# Fitting an antibody to the aromatic loops of an SH3 domain-containing protein

Aromatic rings set among polar side chains pose an awkward chemical problem. A binder can gain by covering the rings, but any polar group it buries along the way loses its water and needs a new partner. This site on an SH3 domain-containing protein is such a mixture, built mostly from loops that carry tryptophan and tyrosine among asparagine and lysine.

Target sequence: MKIRNNIVRALAASAFGLTLTAAGIATAGTATAASLPKACKGNVWVEPQKQVADTAVNLRSGPGTKYTSKGILYKNTRFSEYCTNWNYNWGYGKVASGPNKGKWGWVSTFHLHY

Starting antibody Fv: VH: QVQLQESGPGLVKPSETLSLTCTVSGFSGRYYNDHWVRQAPGKGLEWLGVINSSGDTEYNTPFTSRLTISVDTSKNQFSLKLSSVTAADTAVYYCARTDYNYNAHWGQGTLVTVSS VL: EIVLTQSPDFQSVTPKEKVTITCRASQSVEISLHWYQQKPDQSPKLLIKHISTLVSGIPSRFSGSGSGTDFTLTINSLEAEDAATYYCQQDFDEPVTFGQGTKLEIK

Predicted structure:
Amino acid sequence: MKIRNNIVRALAASAFGLTLTAAGIATAGTATAASLPKACKGNVWVEPQKQVADTAVNLRSGPGTKYTSKGILYKNTRFSEYCTNWNYNWGYGKVASGPNKGKWGWVSTFHLHY
Amino acid sequence: QVQLQESGPGLVKPSETLSLTCTVSGFSGRYYNDHWVRQAPGKGLEWLGVINSSGDTEYNTPFTSRLTISVDTSKNQFSLKLSSVTAADTAVYYCARTDYNYNAHWGQGTLVTVSS
Amino acid sequence: EIVLTQSPDFQSVTPKEKVTITCRASQSVEISLHWYQQKPDQSPKLLIKHISTLVSGIPSRFSGSGSGTDFTLTINSLEAEDAATYYCQQDFDEPVTFGQGTKLEIK
């Protein structure tokens, strides 16, 4: 089940492709999305992928359990995923609901689904 | 069926550049990681680096100064260049593709011998 | 770098017997632990992904278990065709690393 979410995410994004290029000076209200972490070496989504946590998961400062937790996303927390690390195991994005709403960080993609 | 095939010279002189190409067929996804892995005779597997479908690379630390991985999506190919080779670079070189769900596909491997 | 240490390095086993191979990671790799089979003169073949998910087409006699840092590959009834070197592999953190391998021979 959890592995199939990664397949679904790739299929959902395939119509638009990867289109992020850093050519000019960024303007407007999504500066943090425009300044994605260097670890975003997997997918970089044209549109943030709306995900839901299927269990309690840590929101981490980096793509790995060795990185500090910034909080816990409880089951059914919404998460807007902007990119993944190179092996797709970690998604970077913004928490869209619950106690940690508005925080940015990394979440294990194994625990996310549409 | 997804297939990967390594191609390139099997013999390379010391100090020259080892160059290999992996050709992928039967794969239809847009999002994947392309890896180079090598295995010296009688030894274990050593990961060299990865390139994603957008051209972003990551190299294993010992190779950062000598290794270049590149992709040509129009030809369904990705390539390895390893400069300044020595006998220690003699190995079977494998290409591999992993997708977001960790479906892994490997080439058959090609032996590259570094010898004068 | 995450070091994967397999045990044993070598095992000679009678057909139909149960085989257990262990892999210990130097730090947690969460679920990003995979098992490969490599027969002589062949490329690695993925057997099990994400600790315990059996890859399509792999015989059900293969299974995986574990969590955190301690993982096990089990072959419940060994067949002659299972003679190979087995590797655990993590892709949780860069660099990707493999265990040193376990060579399995059939008596």

None of these antibodies has been made or tested, so all structures and binding effects are predictions. Numbering is sequential along each chain and follows no antibody scheme. Antibody residues are marked VH or VL, and unmarked residues belong to the target. Each variant is built on the running best and compared with it.

## The VH loops around K41, W86 and Y88

Problem: VH R30 grazes S14, G17 and L18. VH N52 rests on K41 and hydrogen-bonds to the backbone of K41 and G42. VH Y100 lies against N6, I7, A10 and Y88, its backbone bonding to N6. What does VH R30T/N52L/Y100P do?

Solution: It is predicted to improve binding greatly and becomes the running best. In a shifted pose, VH T30 meets L11, VH L52 sits against K41 and W86, and VH P100 rests on Y88. VH Y31 gains L11, G42 and Y88, while VH H35 and VH V50 leave W86 and VH E58 loses its salt bridge to K41. Nonpolar contact with the rings may explain the gain, but this variant cannot separate the swaps.

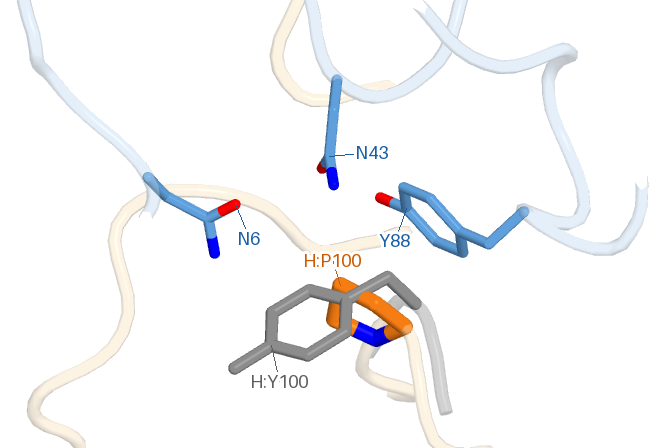
VH Y100P near target N6, N43 and Y88, with the old binder overlaid on the new pose, the old side chain gray, the new one orange and target residues blue. Dashes in these pictures mark polar contacts in a single prediction; the text follows the consensus of the predictions, so the two can differ.

Problem: VH E58 now has no lasting contact with the target. Does VH E58S matter?

Solution: The swap is predicted to improve binding and is carried forward. Serine has no steady partner either, so the contacts do not explain the gain.

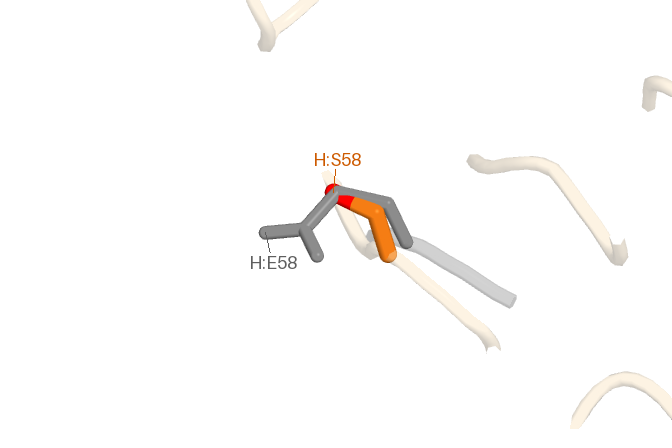
VH E58S, with no target residue near enough to draw.

Problem: VH L52 lies against K41 and W86. What happens with VH L52N, which restores the starting residue?

Solution: This is predicted to impair binding severely, so leucine stays. The variant yields no reliable pose to inspect. Since the two side chains are similar in size, leucine's advantage probably lies in its nonpolar surface, which suits the tryptophan ring and the lysine's hydrocarbon stem.

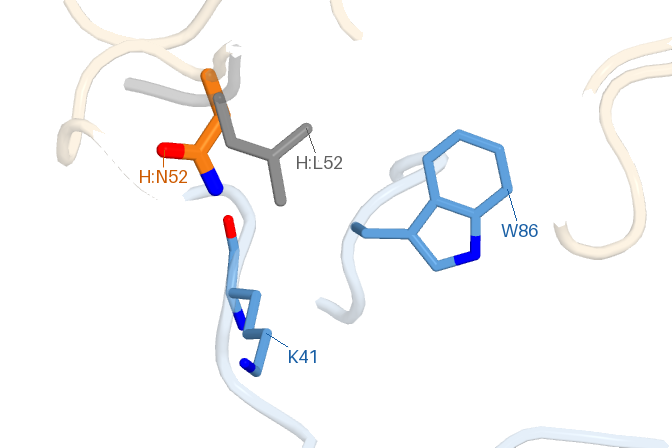
VH L52N beside target K41 and W86, with the variant overlaid on the earlier design's pose.

Problem: VH N101 touches I3 and N5 and hydrogen-bonds to the N5 backbone. How does VH N101I fare?

Solution: Predicted binding is about the same, and the swap is not kept. Isoleucine settles against N6 and I7, perhaps trading a hydrogen bond for nonpolar contact of similar worth.

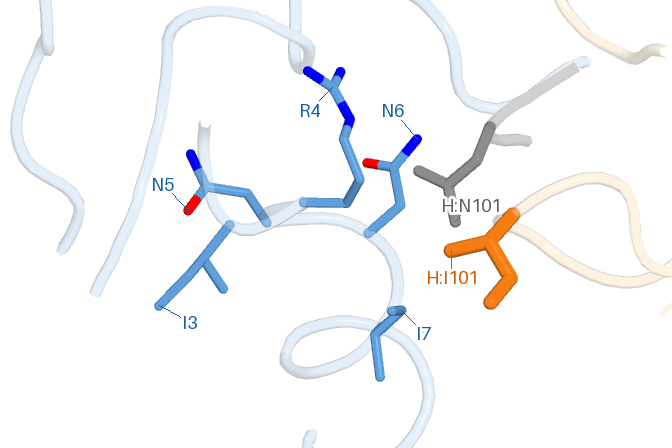
VH N101I beside target I3, R4, N5, N6 and I7.

## Both chains along the W86 to Y88 loop

Problem: VH L52 contacts K41 and W86, VH D56 forms a salt bridge with K41, and the VL F92 backbone hydrogen-bonds to N87. What comes of VH L52W/D56E with VL F92W?

Solution: Together they are predicted to impair binding sharply, and all are dropped. VH W52 rests on W86 and bonds to its backbone, VH E56 only brushes L20 and K41, and VL W92 meets G64 while its backbone bonds to W86. VL E94 gains a salt bridge to K41, but VH Y31 loses G42 and Y88. The added bulk may disturb the fit, though no single swap can be blamed.

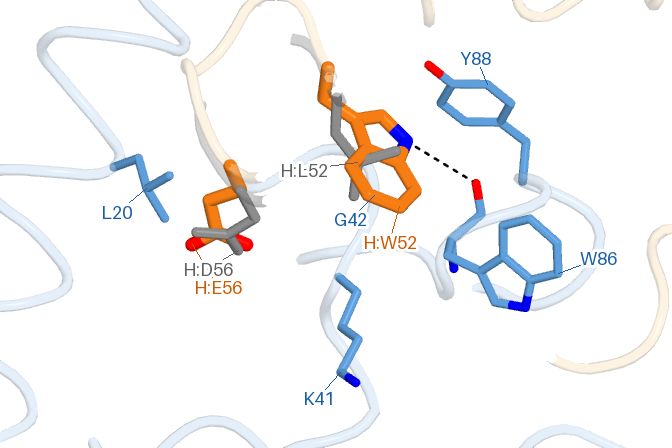
VH L52W/D56E near target L20, K41, G42, W86 and Y88, with the old binder overlaid on the new pose.

Problem: The VH Y32 backbone hydrogen-bonds to Y88, VH S53 has no steady partner, and VL T53 grazes M1. What follows from VH Y32L/S53G with VL T53E?

Solution: The combination is predicted to impair binding and is set aside. The pose moves, leaving VH L32 skimming N43 and Y88, the VH G53 backbone bonded to R9, and VL E53 without lasting contact. VH N33 and VH S54 gain backbone bonds to Y88 and K41, respectively. VH Y31 picks up R9 but loses G42, N43 and its bond to the V44 backbone, which may outweigh those gains.

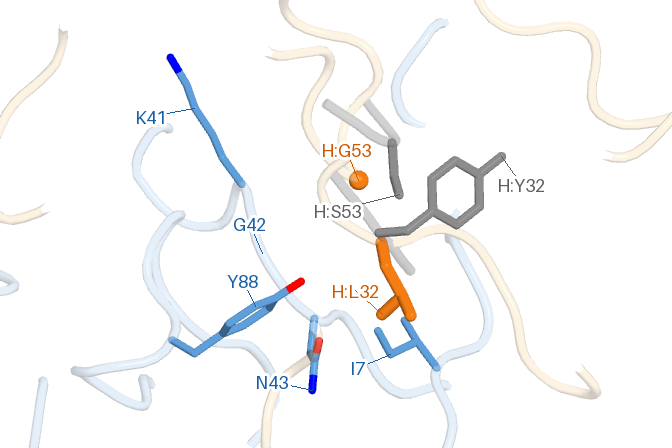
VH Y32L/S53G near target I7, K41, G42, N43 and Y88.

Problem: VH P100 sits against N6 and Y88. What does returning to tyrosine with VH P100Y do?

Solution: It is predicted to impair binding greatly, so proline remains. Tyrosine reaches N6, R9, A10 and Y88, and its backbone bonds to R4 and N6, while VH Y31 gains W45 and loses G42. A wider reach need not mean a better fit. Proline's compact ring restricts the backbone and may hold CDR-H3 in a shape that suits this surface.

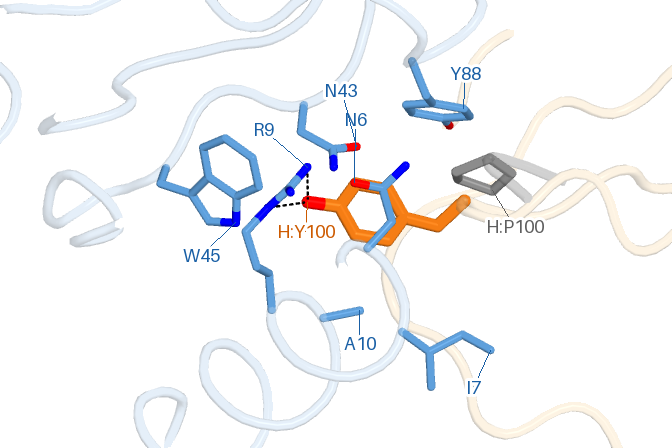
VH P100Y among target N6, I7, R9, A10, N43, W45 and Y88.

Problem: VL F92 hydrogen-bonds to N87 through its backbone. How does VL F92N compare?

Solution: Asparagine is predicted to improve binding and joins the running best. It only brushes W86 and N87, so direct contacts do not account for the gain. Possibly a small, neutral, polar group is easier to accommodate than a ring with no steady packing partner on the target.

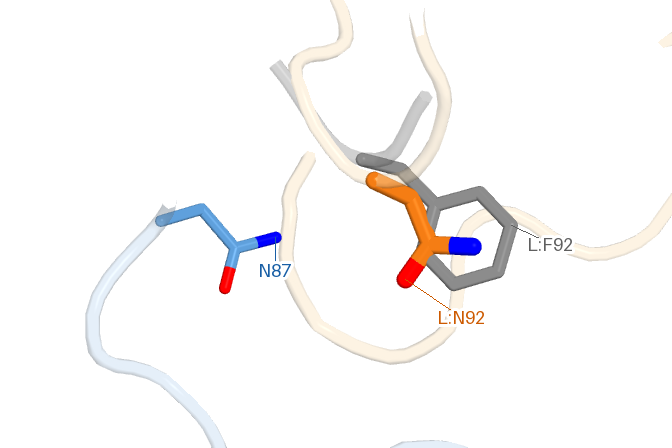
VL F92N beside target N87.

## CDR-H2 and CDR-L3

Problem: VH S54 makes glancing contact with K41. Does the longer side chain of VH S54N change anything?

Solution: The swap is predicted to leave binding essentially unchanged, and serine stays. Asparagine also just grazes K41, apparently finding no new partner.

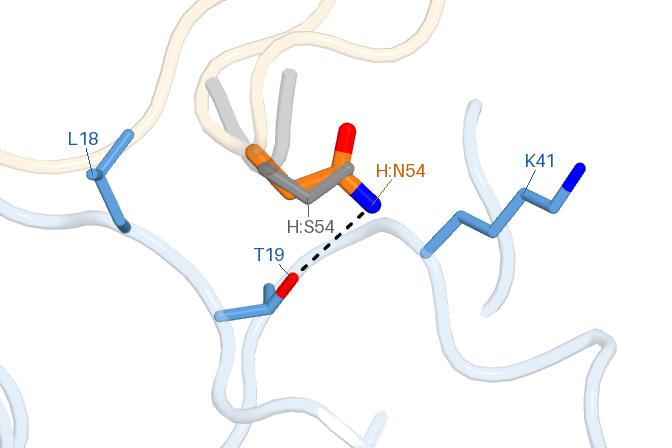
VH S54N near target L18, T19 and K41.

Problem: VL N92 lightly touches W86 and N87. What happens when VL N92D keeps the shape but adds a negative charge?

Solution: Aspartate is predicted to impair binding strongly and is rejected. The pose shifts and VL D92 hydrogen-bonds to W90, while VL E30 loses its own bond to W90 and its contact with G64. VH P100 gains I7, and VH N101 touches and bonds to N5. With VL E30, VL D91 and VL E94 already present, another acid may bring repulsion and compete for W90.

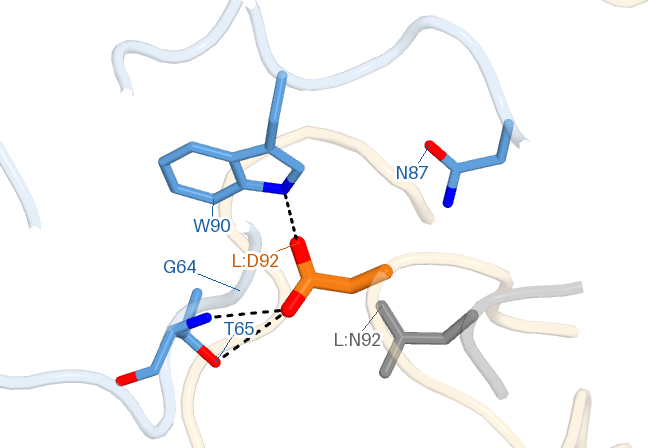
VL N92D near target G64, T65, N87 and W90.

Problem: VL E94 leans on W86. What is the effect of the nonpolar swap VL E94V?

Solution: Predicted binding hardly moves, so glutamate is retained. Valine leans on W86 too, suggesting that this contact does not depend on charge.

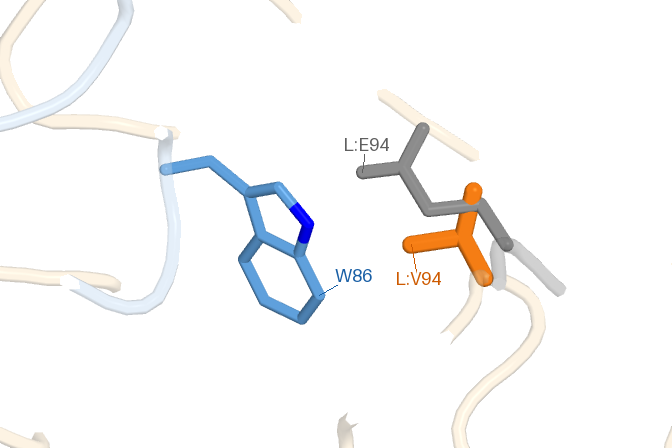
VL E94V beside target W86.

## CDR-H3, CDR-H1 and CDR-L3

Problem: In the running best, VH N101 now hydrogen-bonds to N6. How does the shorter VH N101S fare?

Solution: Binding is predicted to stay level, and the swap is not adopted. Serine makes no lasting contact, so the asparagine's bond seems to add little, perhaps because water serves N6 equally well.

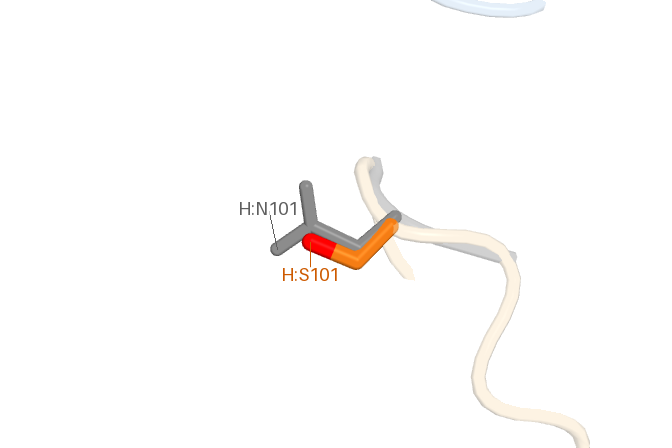
VH N101S, with the old binder overlaid on the new pose and no target residue near enough to draw.

Problem: VH T30 now has no steady partner, the VH Y32 backbone bonds to Y88, and VL E94 rests on W86. What do VH T30S/Y32L and VL E94D do together?

Solution: They are predicted to impair binding, and none is kept. VH S30 only grazes N6, as VH L32 does Y88 and VL D94 does W86. VH Y31 trades its packing against Y88 for a backbone hydrogen bond. A looser fit on the rings is a plausible cause. Both variants containing VH Y32L lose ground, but neither isolates that swap.

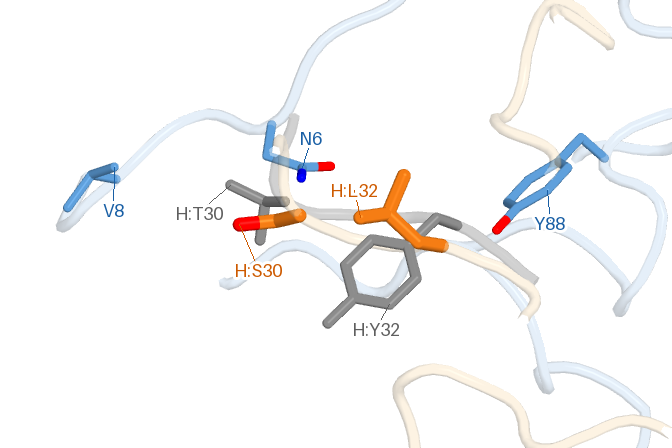
VH T30S/Y32L near target N6, V8 and Y88.

Problem: VH T30 makes no lasting target contact. What does restoring arginine with VH T30R do?

Solution: No real change in binding is predicted, and threonine stays. Arginine finds no steady partner either. Alongside the other reversions, this suggests that the first variant's gain comes from VH N52L and VH Y100P.

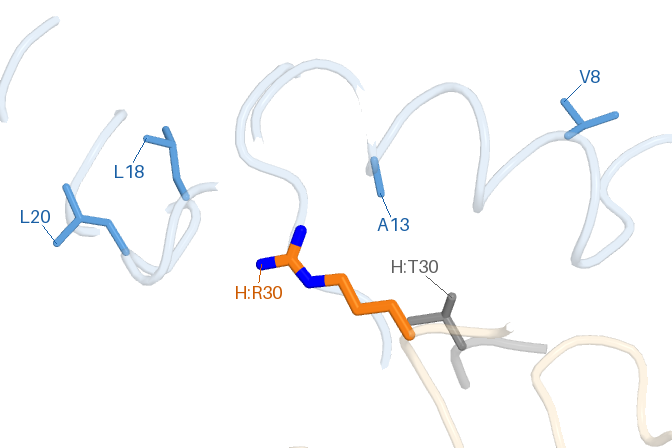
VH T30R near target V8, A13, L18 and L20.

Problem: VL D91 hydrogen-bonds to N87 through its backbone. What results from VL D91I?

Solution: Isoleucine is predicted to impair binding, so aspartate remains. The backbone bond survives, and the contacts leave the loss unexplained. A branched, nonpolar side chain may fit less well within CDR-L3 itself.

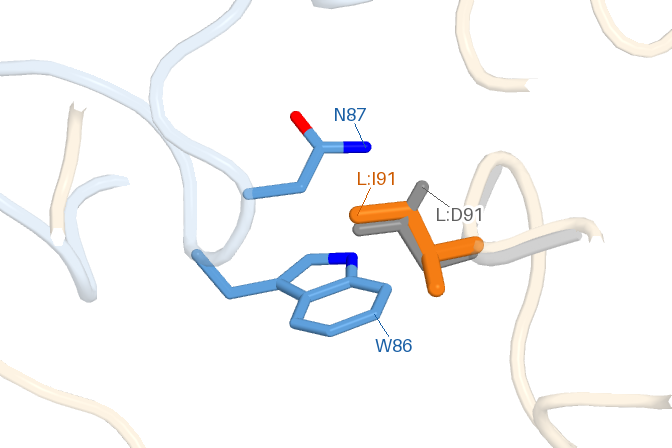
VL D91I beside target W86 and N87.

## The whole interface

The overall best design carries VH R30T/N52L/E58S/Y100P and VL F92N. Together these swaps are predicted to improve binding greatly over the start, and the interface is modelled with confidence.

Final sequence: VH: QVQLQESGPGLVKPSETLSLTCTVSGFSGTYYNDHWVRQAPGKGLEWLGVILSSGDTSYNTPFTSRLTISVDTSKNQFSLKLSSVTAADTAVYYCARTDPNYNAHWGQGTLVTVSS VL: EIVLTQSPDFQSVTPKEKVTITCRASQSVEISLHWYQQKPDQSPKLLIKHISTLVSGIPSRFSGSGSGTDFTLTINSLEAEDAATYYCQQDNDEPVTFGQGTKLEIK

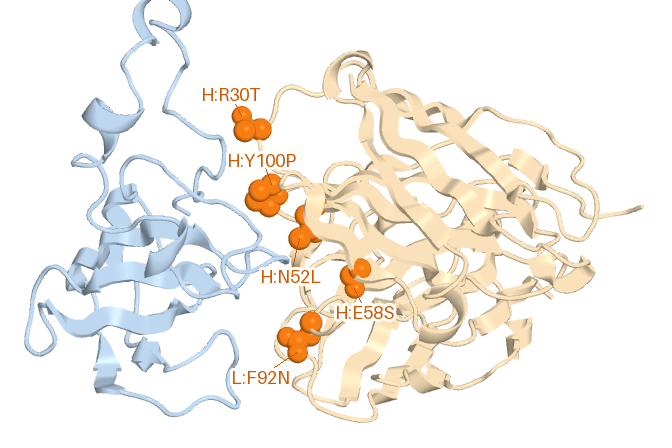
The whole final complex, with the target pale blue, the binder pale orange and side chains that differ from the start shown as orange spheres.

The predictions most clearly favor compact, nonpolar side chains against the target's rings: leucine at VH 52 on K41 and W86, and proline at VH 100 on N6 and Y88. They also prefer neutral asparagine at VL 92, serine over glutamate at VH 58, and aspartate over isoleucine at VL 91.

Other positions support the modelled interface, though none is varied alone. VH Y31 covers G42 to V44 and Y88, the VH Y32 backbone bonds to Y88, and VH N33 bonds to the W86 backbone. VL E30 hydrogen-bonds to T65 and W90, VL I31 rests on F110, and VL S32 bonds to N89. By contrast with the sensitive positions, VH 30, VH 54, VH 101 and VL 94 tolerate the single swaps tried.

The predictions argue against asparagine at VH 52, tyrosine at VH 100 and an acid at VL 92. They also disfavor enlarging VH 52, VH 56 and VL 92 together and, less certainly, leucine at VH 32. On this target, they favor a snug fit around W86 and Y88 over extra bulk or extra hydrogen bonds.